# Designing an antibody Fv against yeast Aim41

A tryptophan, set in a loop among lysine-rich helices, is the most distinctive residue of this binding site. The target is Altered inheritance of mitochondria protein 41 (Aim41) from Saccharomyces cerevisiae, and the binder is an antibody Fv. Every structure and outcome here comes from computed models of the complex, not from measurement.

Target sequence: MLSAIKNKEIALKGKSADEYSLYDMYSKLISQRKDSINEFLANKRDDLVAKEQGEMDIIKKYMDQLPVSSELDIDQNVKKLLDALKTKAGEKKVQIKEIMGEIDWKSLPTEWKTSPTAIKNSIVKQFKEIFK

Starting design: VH: QVQLVQSGAEVKKPGASVKVSCKASGYTFTDYRIHWVRQAPGQGLEWMGYITTDSGETKYHQNFKDRVTMTRDTSISTAYMELSRLRSDDTAVYYCARDIMKGTDDDFLEYWGQGTTVTVSS VL: DIVMSQSPSSLSASVGDRVTITCKSSQSIYDNLAETFIAAWYQQKPGKSPKLLIYWNSFLDSGVPDRFSGSGSGTDFTLTISSLQPEDFATYYCQQDYDPITFGQGTKLEIK

Predicted starting complex, target first:
């Protein structure tokens, strides 16, 4: 785990050292650890849960050092955007693909200091509750 | 209306190459990726790769990367897929497809061409 | 590559039936950040191109009737047709969206 993170970080520095690409990679590694924790909890393997949690905490430290907006900030910005789009739509039914098409993907990630993937994930996560 | 129109059927001998065209209309061609998917007779769908039409950057499935070349001509909104060193098991219908949303890395394929039948026989 | 295993490979059903088609992934395709499965379903009629039905596991594409729905749990994903119509005769494919894209082998639905 730790050596895999270091090797990836070195490779990205040598090719396309992009803080958004690193953020997306760390987010995926955390997601995989969460899946493993859920499986080990279901099998009552507290020893393996503790190991996965420790590894996830290390990944979170690396991710927190990036000059990228936090998940909380991303979710707050997305919520404001979706609330405004819902208000604009009124009683019209809105499909999520229409929301995705209205976003300026060339400028918004830079303006928000947020990866395009992180914005998309936050929209997918929040859409159904906001547009119910 | 979004439309993808592919070139006509091709019959090839083993060892030859084929180049299939996919002309897009009804949207801004450079805003979306074009994927290529094939289907052998009586079989399921096999993803071959995509081209990012703006940059020309490609991504190929490992099974095809040594034989496939995907290109585009933005001046005529047309994507191309060339498959070389054809074998009899390359006999299939070849589809181009556009992804569902611009600006994201999601690969859900909403609009499909009509398909191009490529037959490889001795 | 993530393998998508569909079942059944074929089935026959009557108009009005509730039909369920299952797809099993060889590893998790759940995205904890998006809080959904990165899965899609396609319909293909003989001699026609595939048609996207569902993306992100549960979002219906434009013009897809509400009788179609998608759900998932663990590595198991289902497409449900709540009341089968004559026009639903087709082959159905699941797809996962992690790199590289893979499809299930298909489920042929025949209407009695």
């Amino acid at each position: 785990m730790l050596s895999a993170i270091k090797n990836k970080e070195i490779a990205l520095k040598g090719k396309s050292a992009d803080e958004y690409s690193l953020y997306d990679m760390y987010s995926k590694l955390i997601s995989q650890r969460k899946d493993s924790i859920n499986e080990f909890l279901a099998n009552k393997r507290d020893d393996l849960v503790a190991k996965e949690q420790g590894e996830m905490d290390i990944i979170k430290k690396y991710m927190d050092q990036l000059p990228v907006s936090s998940e909380l900030d991303i979710d707050q910005n997305v919520k404001k955007l979706l609330d405004a789009l819902k208000t604009k739509a009124g009683e019209k039914k809105v499909q999520i693909k229409e929301i995705m098409g209205e976003i300026d993907w060339k400028s918004l990630p830079t303006e928000w200091k947020t990866s395009p993937t992180a914005i998309k994930n936050s929209i997918v996560k929040q859409f159904k509750e906001i547009f119910k | 209306q979004v439309q993808l129109v592919q070139s006509g059927a091709e019959v090839k001998k083993p060892g030859a190459s084929v180049k299939v065209s996919c002309k897009a209309s009804g949207y801004t061609f450079t805003d979306y990726r074009i994927h290529w998917v094939r289907q052998a007779p009586g079989q399921g769908l096999e993803w071959m790769g995509y081209i990012t039409t703006d940059s020309g950057e490609t991504k190929y499935h490992q099974n095809f990367k040594d034989r496939v070349t995907m290109t585009r001509d933005t001046s005529i909104s047309t994507a191309y897929m060339e498959l070389s060193r054809l074998r009899s098991d390359d006999t299939a219908v070849y589809y181009c497809a556009r992804d569902i949303m611009k600006g994201t890395d999601d690969d859900f394929l909403e609009y499909w061409g009509q398909g191009t039948t490529v037959t490889v026989s001795s | 590559d993530i393998v998508m295993s569909q079942s059944p490979s074929s089935l026959s059903a009557s108009v009005g039936d509730r039909v369920t088609i299952t797809c099993k992934s060889s590893q998790s395709i759940y995205d904890n950040l998006a809080e959904t499965f990165i899965a899609a379903w396609y319909q293909q009629k003989p001699g026609k191109s595939p048609k996207l039905l569902i993306y992100w596991n549960s979002f219906l594409d434009s013009g897809v009737p509400d009788r179609f729905s998608g759900s998932g749990s663990g590595t198991d994903f289902t497409l449900t047709i709540s009341s089968l119509q004559p026009e639903d005769f087709a082959t159905y494919y699941c797809q996962q969206d992690y790199d590289p894209i893979t499809f299930g082998q298909g489920t042929k639905l025949e209407i009695k």

Binder residues are marked HC (heavy chain) or LC (light chain), and unmarked residues belong to the target. Numbering is sequential along each chain. Each mutant is made from, and compared with, the best design so far, called the template.

## 1. HC 100 and 104, LC 62

The swaps are I to D at HC position 100, T to S at HC 104 and S to K at LC 62. In the template, HC I100 rests against K97, HC T104 contacts W105 and K120, and LC S62 hydrogen-bonds to Q95 and K97.

The mutant comes out about level in the prediction. HC D100 adds a salt bridge to K97, while HC S104 and LC K62 only graze the target, so gains and losses may cancel.

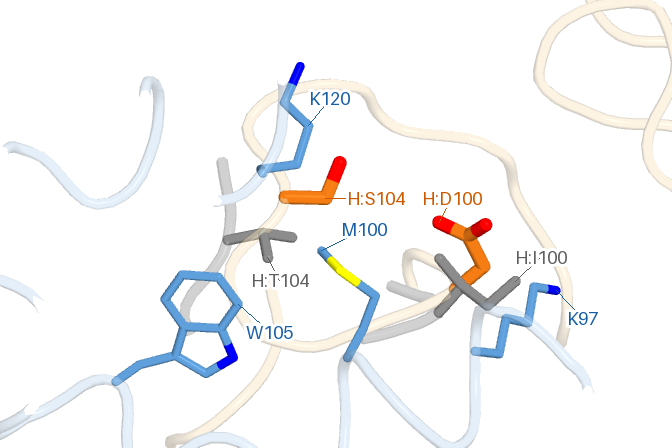
T to S at HC 104 and I to D at HC 100, with old side chains gray, new ones orange, and target K97, M100, W105 and K120 blue. Dashes in these pictures mark polar contacts in a single prediction; the text counts only contacts that most of the models share.

## 2. HC 106

D to G at HC position 106 removes a side chain that lies against K120 and forms a salt bridge with it.

By the model, binding is about as likely as before. The glycine hardly reaches K120, but the backbone of HC D105 gains a hydrogen bond to that lysine, which may compensate.

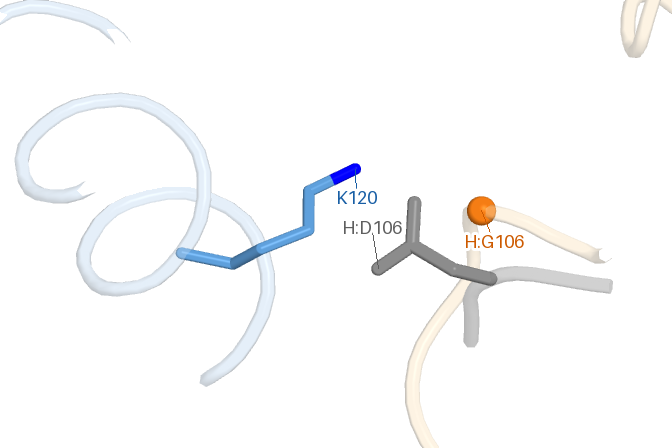
D to G at HC 106, beside target K120.

## 3. HC 101, 103 and 106

This mutant combines M to V at HC position 101, G to F at HC 103 and D to P at HC 106. The methionine contacts K97 and M100, the glycine skims W105 and P116, and the aspartate pairs with K120.

It underperforms in silico. HC F103 meets W105, but HC K102 and HC T104 lose their hold on that residue. HC V101 gives up K97, and the salt bridge at HC 106 is gone. Replacing glycine and adding proline may together distort CDR-H3.

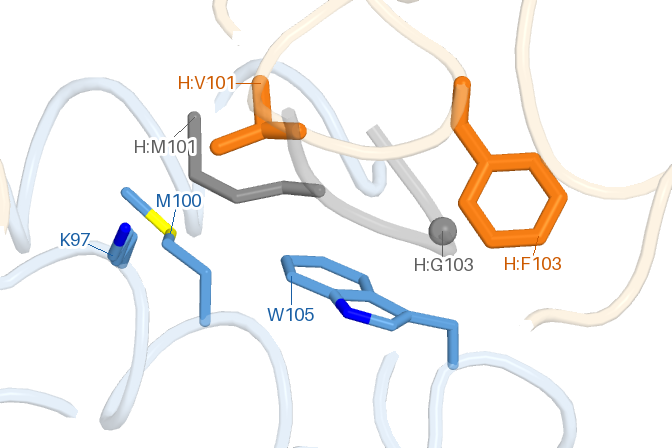
M to V at HC 101 and G to F at HC 103, with target K97, M100 and W105.

## 4. HC 110, LC 34 and 35

E to D at HC position 110 shortens a salt-bridge partner of K97. With it come A to S at LC 34, where alanine touches N121 and V124 and shares a backbone hydrogen bond with K125, and E to K at LC 35, where glutamate lies along K125.

The result is expected to be a weaker binder. HC D110 keeps the salt bridge, but the pose shifts, taking LC S34 to S27 and S31, and LC K35 to S27, T117 and N121. The displaced CDR-L1 is a plausible cause.

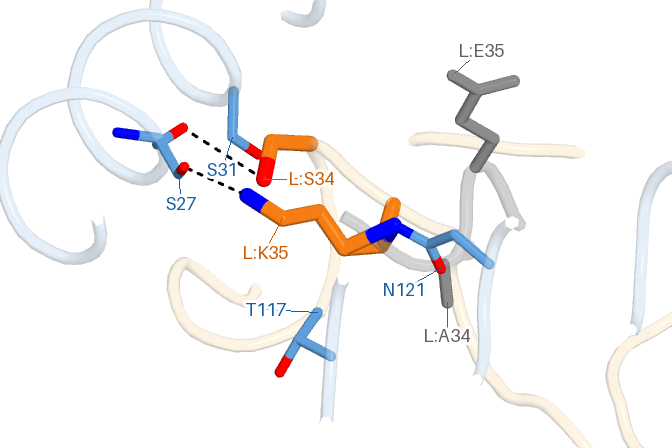
A to S at LC 34 and E to K at LC 35 near target S27, S31, T117 and N121, with the old binder overlaid on the new pose.

## 5. LC 34

A to N at LC position 34 enlarges the small residue that sits against N121 and V124.

The mutant scores below the template. The asparagine leaves both partners, loses the backbone bond to K125 and merely brushes K34. This spot on the helix probably has little room for a larger side chain.

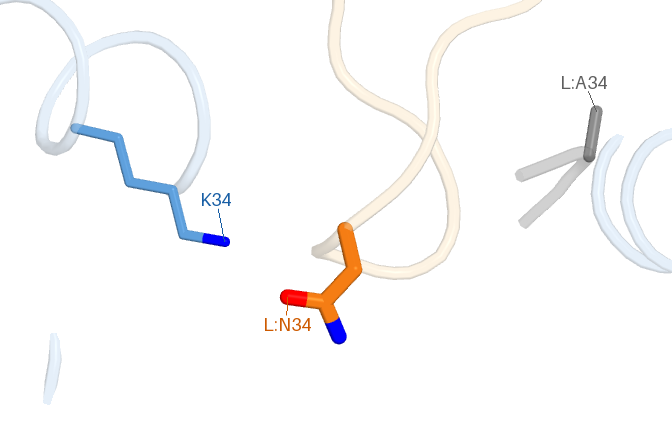
A to N at LC 34 near target K34, with the old binder overlaid on the new pose.

## 6. LC 35

E to K at LC position 35, now made alone, reverses the charge of the residue lying along K125.

This mutant is less likely to bind, by the model. The new lysine contacts N121 and forms a salt bridge with E71, but it also sits close to the positive K125. Repulsion, along with contacts lost in CDR-H3, may outweigh the new pairing.

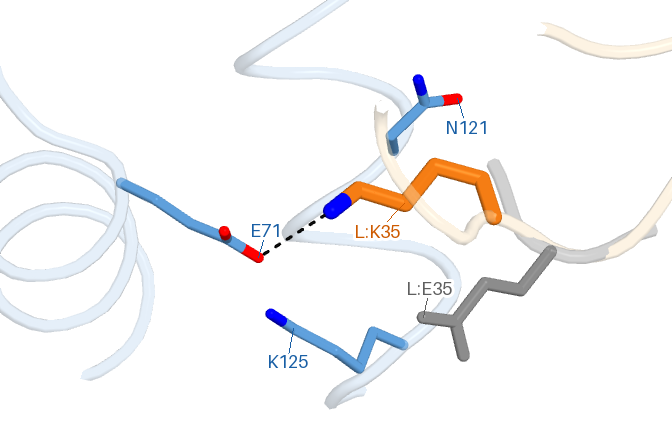
E to K at LC 35, with target E71, N121 and K125.

## 7. HC 103, LC 34 and 55

The swaps are G to M at HC position 103, A to Y at LC 34 and Y to T at LC 55. The glycine skims W105 and P116, and the alanine fits against N121 and V124. The framework tyrosine touches I96 and hydrogen-bonds to the K97 backbone.

The mutant comes out far behind in the prediction. HC M103 reaches W105 and P116, but LC T55 has no lasting contact, and LC Y34 trades V124 and its backbone bond for packing against S122 and K125. Bulk at LC 34 is again a suspect, though it is not isolated here.

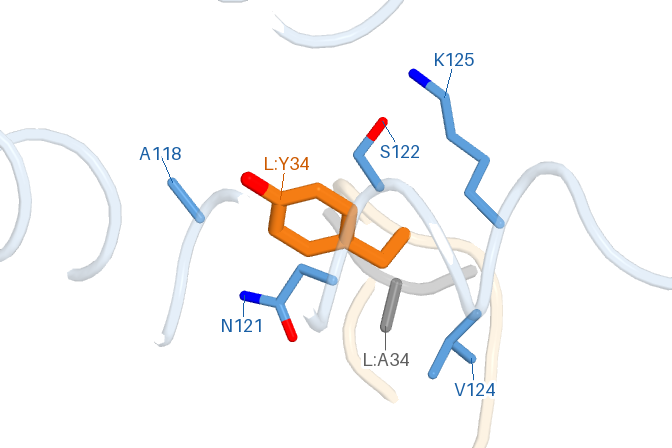
A to Y at LC 34, with target N121, S122, V124 and K125.

## 8. HC 102 and 104, LC 33

Here K to P at HC position 102 joins T to V at HC 104 and L to N at LC 33. The lysine contacts G101 and bonds through its backbone to W105, the threonine touches W105 and K120, and the leucine lies against S27 and N121.

The mutant outperforms the template by a wide margin in silico and replaces it. HC P102 keeps the lysine's contacts, HC V104 rests on M100 and K120, and LC N33 adds a hydrogen bond to the S27 backbone without losing packing. Proline may steady the loop and valine may suit its nonpolar surroundings, but the credit belongs to the three swaps together.

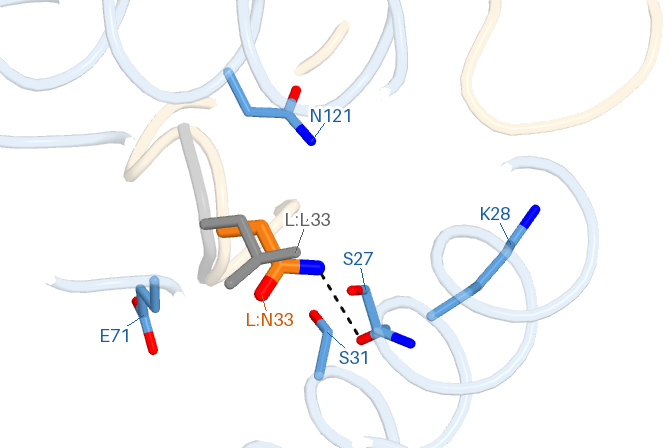
L to N at LC 33, with target S27, K28, S31, E71 and N121.

## 9. LC 34

A to S at LC position 34 adds a hydroxyl to the residue facing N121 and V124.

It scores about level with the template, so alanine stays. Serine keeps both packing partners, though not the backbone bond to K125. Unlike asparagine, it seems small enough to fit, which suggests it was not the main problem in mutant 4.

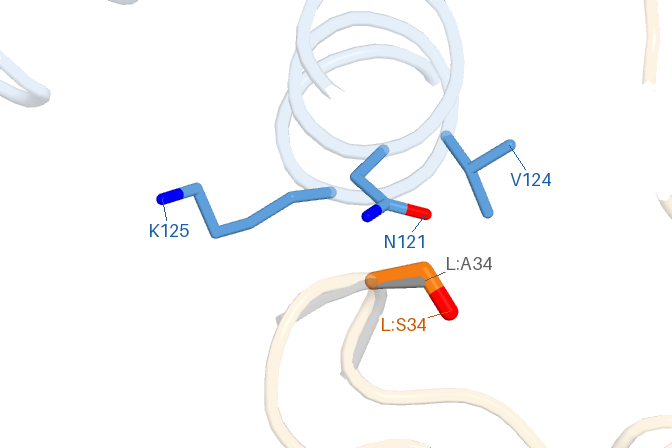
A to S at LC 34, with target N121, V124 and K125.

## 10. LC 55

Y to M at LC position 55 removes the ring beside I96 and the hydrogen bond to the K97 backbone.

The mutant comes out slightly ahead in the prediction and becomes the template. Methionine makes only glancing contact with I96 and K97, which does not explain the gain. The benefit may be indirect, since HC V104 now reaches W105 and P116, and HC D31 pairs with K106.

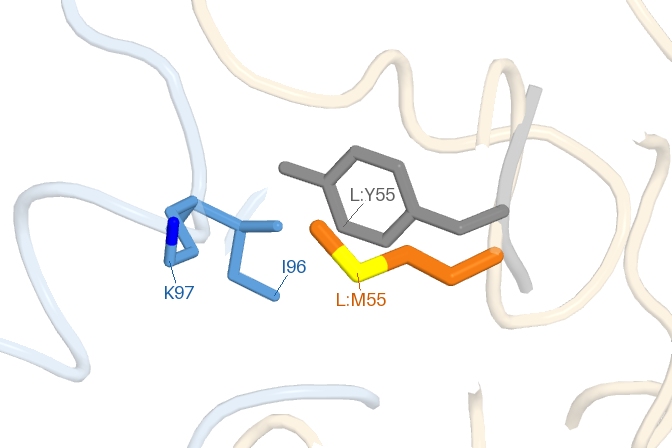
Y to M at LC 55, with target I96 and K97.

## 11. HC 57

E to W at HC position 57 alters a CDR-H2 residue that has no stable target contact.

Predicted binding is essentially unchanged, and the swap is not kept. The tryptophan lies on K13 and G14 and hydrogen-bonds to the K13 backbone. These contacts outside the main site apparently add little.

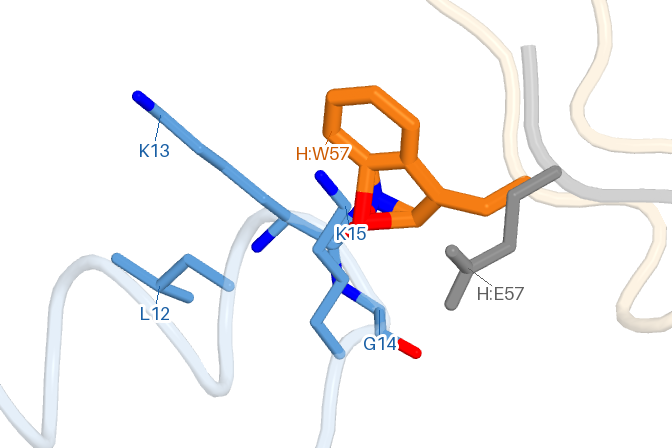
E to W at HC 57, with target L12, K13, G14 and K15.

## 12. HC 102, LC 56 and 59

The swaps are P to M at HC position 102, W to F at LC 56 and F to V at LC 59. The proline touches W105. LC W56 spans I96, M100, K120 and V124, while LC F59 covers I96, V124, F127 and K128.

This is expected to be a far weaker binder. HC M102 still meets W105, but LC F56 retains only V124 and LC V59 only I96. The smaller side chains probably leave the target's hydrophobic patch poorly covered.

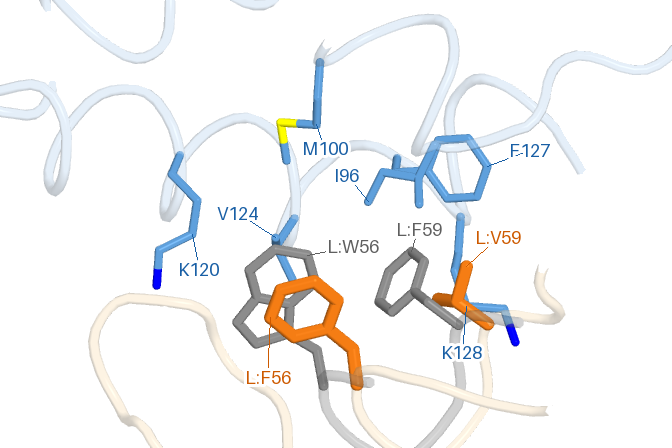
W to F at LC 56 and F to V at LC 59, with target I96, M100, V124 and F127.

## 13. LC 32

N to S at LC position 32 shortens a residue that hydrogen-bonds to S31 and D35 and lies against S31 and K34.

The mutant roughly matches the template in silico and is set aside. Serine holds on to S31 but loses K34 and D35, suggesting that the asparagine gains little from those outer contacts.

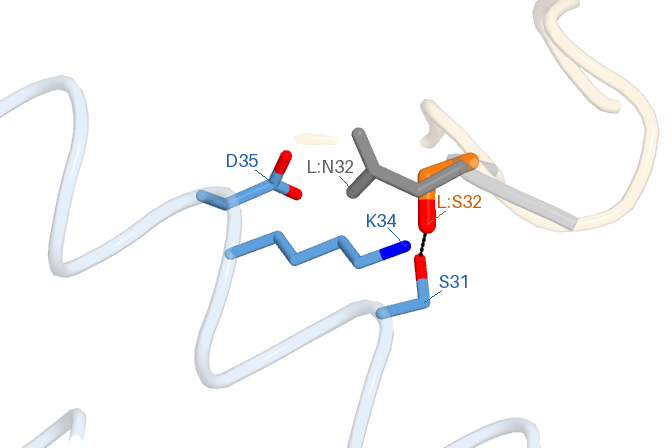
N to S at LC 32, with target S31, K34 and D35.

## 14. LC 98

Y to W at LC position 98 enlarges a CDR-L3 ring. The tyrosine contacts K28 and Q32, hydrogen-bonds to D35, and bonds to K28 through its backbone.

Neither version pulls ahead in the prediction, so tyrosine remains. Tryptophan preserves the K28 and Q32 contacts and exchanges the D35 bond for packing against S31, apparently an even trade.

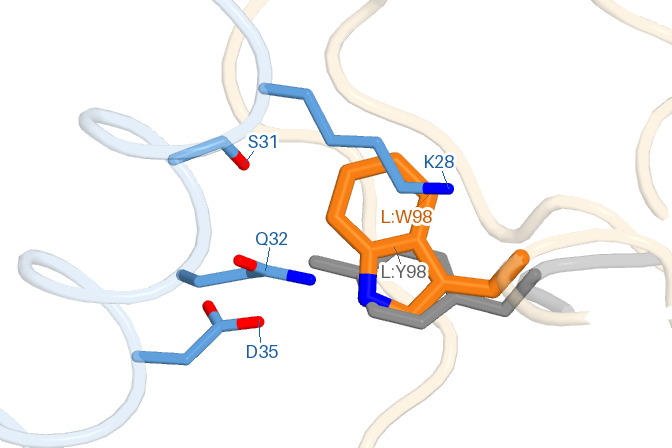
Y to W at LC 98, with target K28, S31, Q32 and D35.

## 15. LC 31, 33 and 56

This mutant carries D to L at LC position 31, N to H at LC 33 and W to A at LC 56. The aspartate grazes S31 and N121, the asparagine engages S27 and N121, and the tryptophan covers the hydrophobic patch.

It scores below the template. LC L31 stays peripheral, and LC H33 keeps the S27 backbone bond while adding a hydrogen bond to E71. LC A56 scarcely reaches V124, so the missing ring is the likeliest cost.

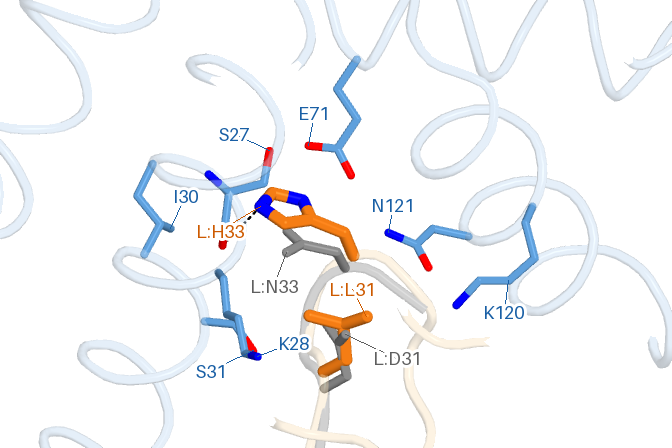
N to H at LC 33 and D to L at LC 31, with target S27, S31, E71, K120 and N121.

## 16. HC 31, LC 34 and 56

D to M at HC position 31 replaces the partner of K106. It comes with A to E at LC 34, facing N121 and V124, and W to M at LC 56, over I96, M100, K120 and V124.

By the model, this mutant is far less likely to bind. The pose shifts, HC M31 loses touch with the target, LC E34 pairs with K34, and LC M56 holds only I96. Crowding at LC 34 and lost coverage at LC 56 may both contribute.

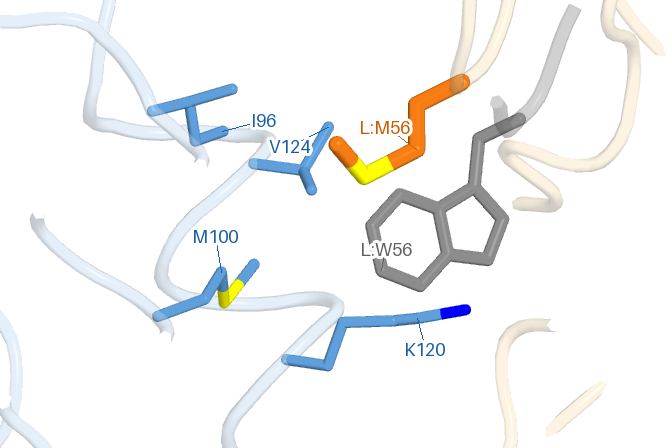
W to M at LC 56, with target I96, M100, K120 and V124.

## 17. HC 104 and 106, LC 98

The swaps are V to L at HC position 104, D to Q at HC 106 and Y to E at LC 98. The valine contacts W105, P116 and K120, the aspartate pairs with K120, and the tyrosine engages K28, Q32 and D35.

The mutant slightly underperforms in silico. HC L104 keeps the same partners, HC Q106 replaces its salt bridge with a hydrogen bond, and LC E98 forms a salt bridge with K28. That new pairing may not repay the loss of the ring's contacts.

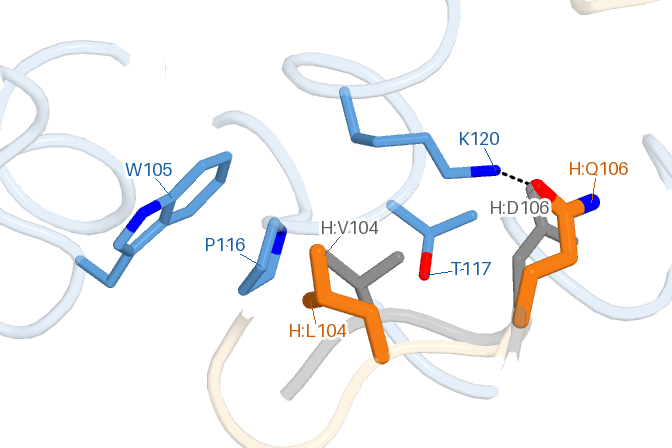
V to L at HC 104 and D to Q at HC 106, with target W105, P116, T117 and K120.

## 18. LC 32

N to Y at LC position 32 puts a ring where asparagine meets S31, K34 and D35.

The mutant is expected to be a slightly stronger binder and becomes the template. Tyrosine keeps a backbone hydrogen bond to S31, lies across S31, K34 and D35, and hydrogen-bonds to N38. Covering more of this helix probably outweighs the polar contacts given up.

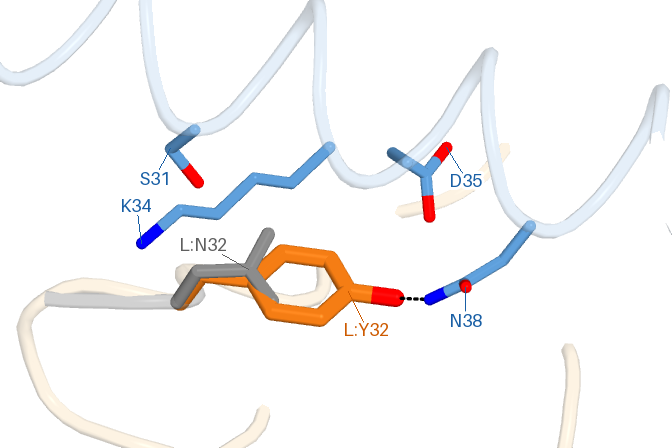
N to Y at LC 32, with target S31, K34, D35 and N38.

## 19. HC 103, LC 56 and 59

G to M at HC position 103 accompanies W to I at LC 56 and F to M at LC 59. The glycine lightly brushes P116 and T117, and the two aromatics share the patch around I96 and V124.

The mutant comes out behind in the prediction. HC M103 gains W105 and P116, but LC I56 keeps only V124, and LC M59 only I96 and K128. Hydrophobic character alone seems a poor substitute for broad rings.

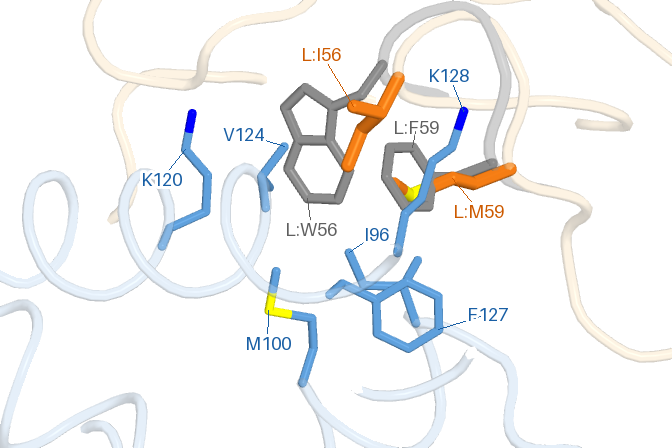
W to I at LC 56 and F to M at LC 59, with target I96, M100, V124, F127 and K128.

## What this target wants from a binder

The best design is mutant 18, which comes out far ahead of the start in the prediction. It carries K to P at HC 102, T to V at HC 104, N to Y at LC 32, L to N at LC 33 and Y to M at LC 55.

Final design: VH: QVQLVQSGAEVKKPGASVKVSCKASGYTFTDYRIHWVRQAPGQGLEWMGYITTDSGETKYHQNFKDRVTMTRDTSISTAYMELSRLRSDDTAVYYCARDIMPGVDDDFLEYWGQGTTVTVSS VL: DIVMSQSPSSLSASVGDRVTITCKSSQSIYDYNAETFIAAWYQQKPGKSPKLLIMWNSFLDSGVPDRFSGSGSGTDFTLTISSLQPEDFATYYCQQDYDPITFGQGTKLEIK

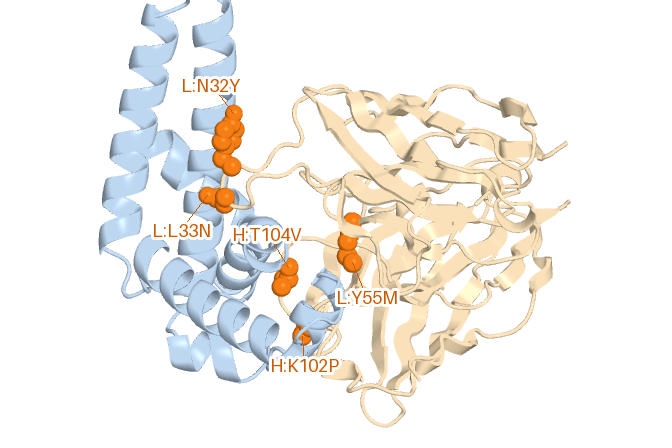
The final complex, with the target pale blue, the binder pale orange and the side chains that differ from the start shown as orange spheres.

The predictions favor large aromatics at LC 56 and LC 59, covering the patch formed by I96, M100, V124 and F127. Every mutant that replaces LC W56 falls behind, although each includes other swaps.

In CDR-L1 they favor a small residue, alanine or serine, at LC 34, and glutamate over lysine at LC 35 beside K125. Tyrosine at LC 32 brings a slight gain, as does methionine at framework position LC 55. The largest gain comes from a set: asparagine at LC 33, bonded to the S27 backbone, with proline at HC 102 and valine at HC 104, both of which end up against W105.

Around this core, acidic side chains meet the target's lysines: HC D31 pairs with K106, HC D105 and HC D106 with K120, and HC E110 with K97. Not every pair appears essential, since HC D106 can become glycine in the starting design with little predicted effect.

The models argue against enlarging LC 34 beyond serine, placing a positive charge at LC 35, or shrinking the CDR-L2 rings. In these mutants, new salt bridges and extra packing elsewhere do not make up for such changes.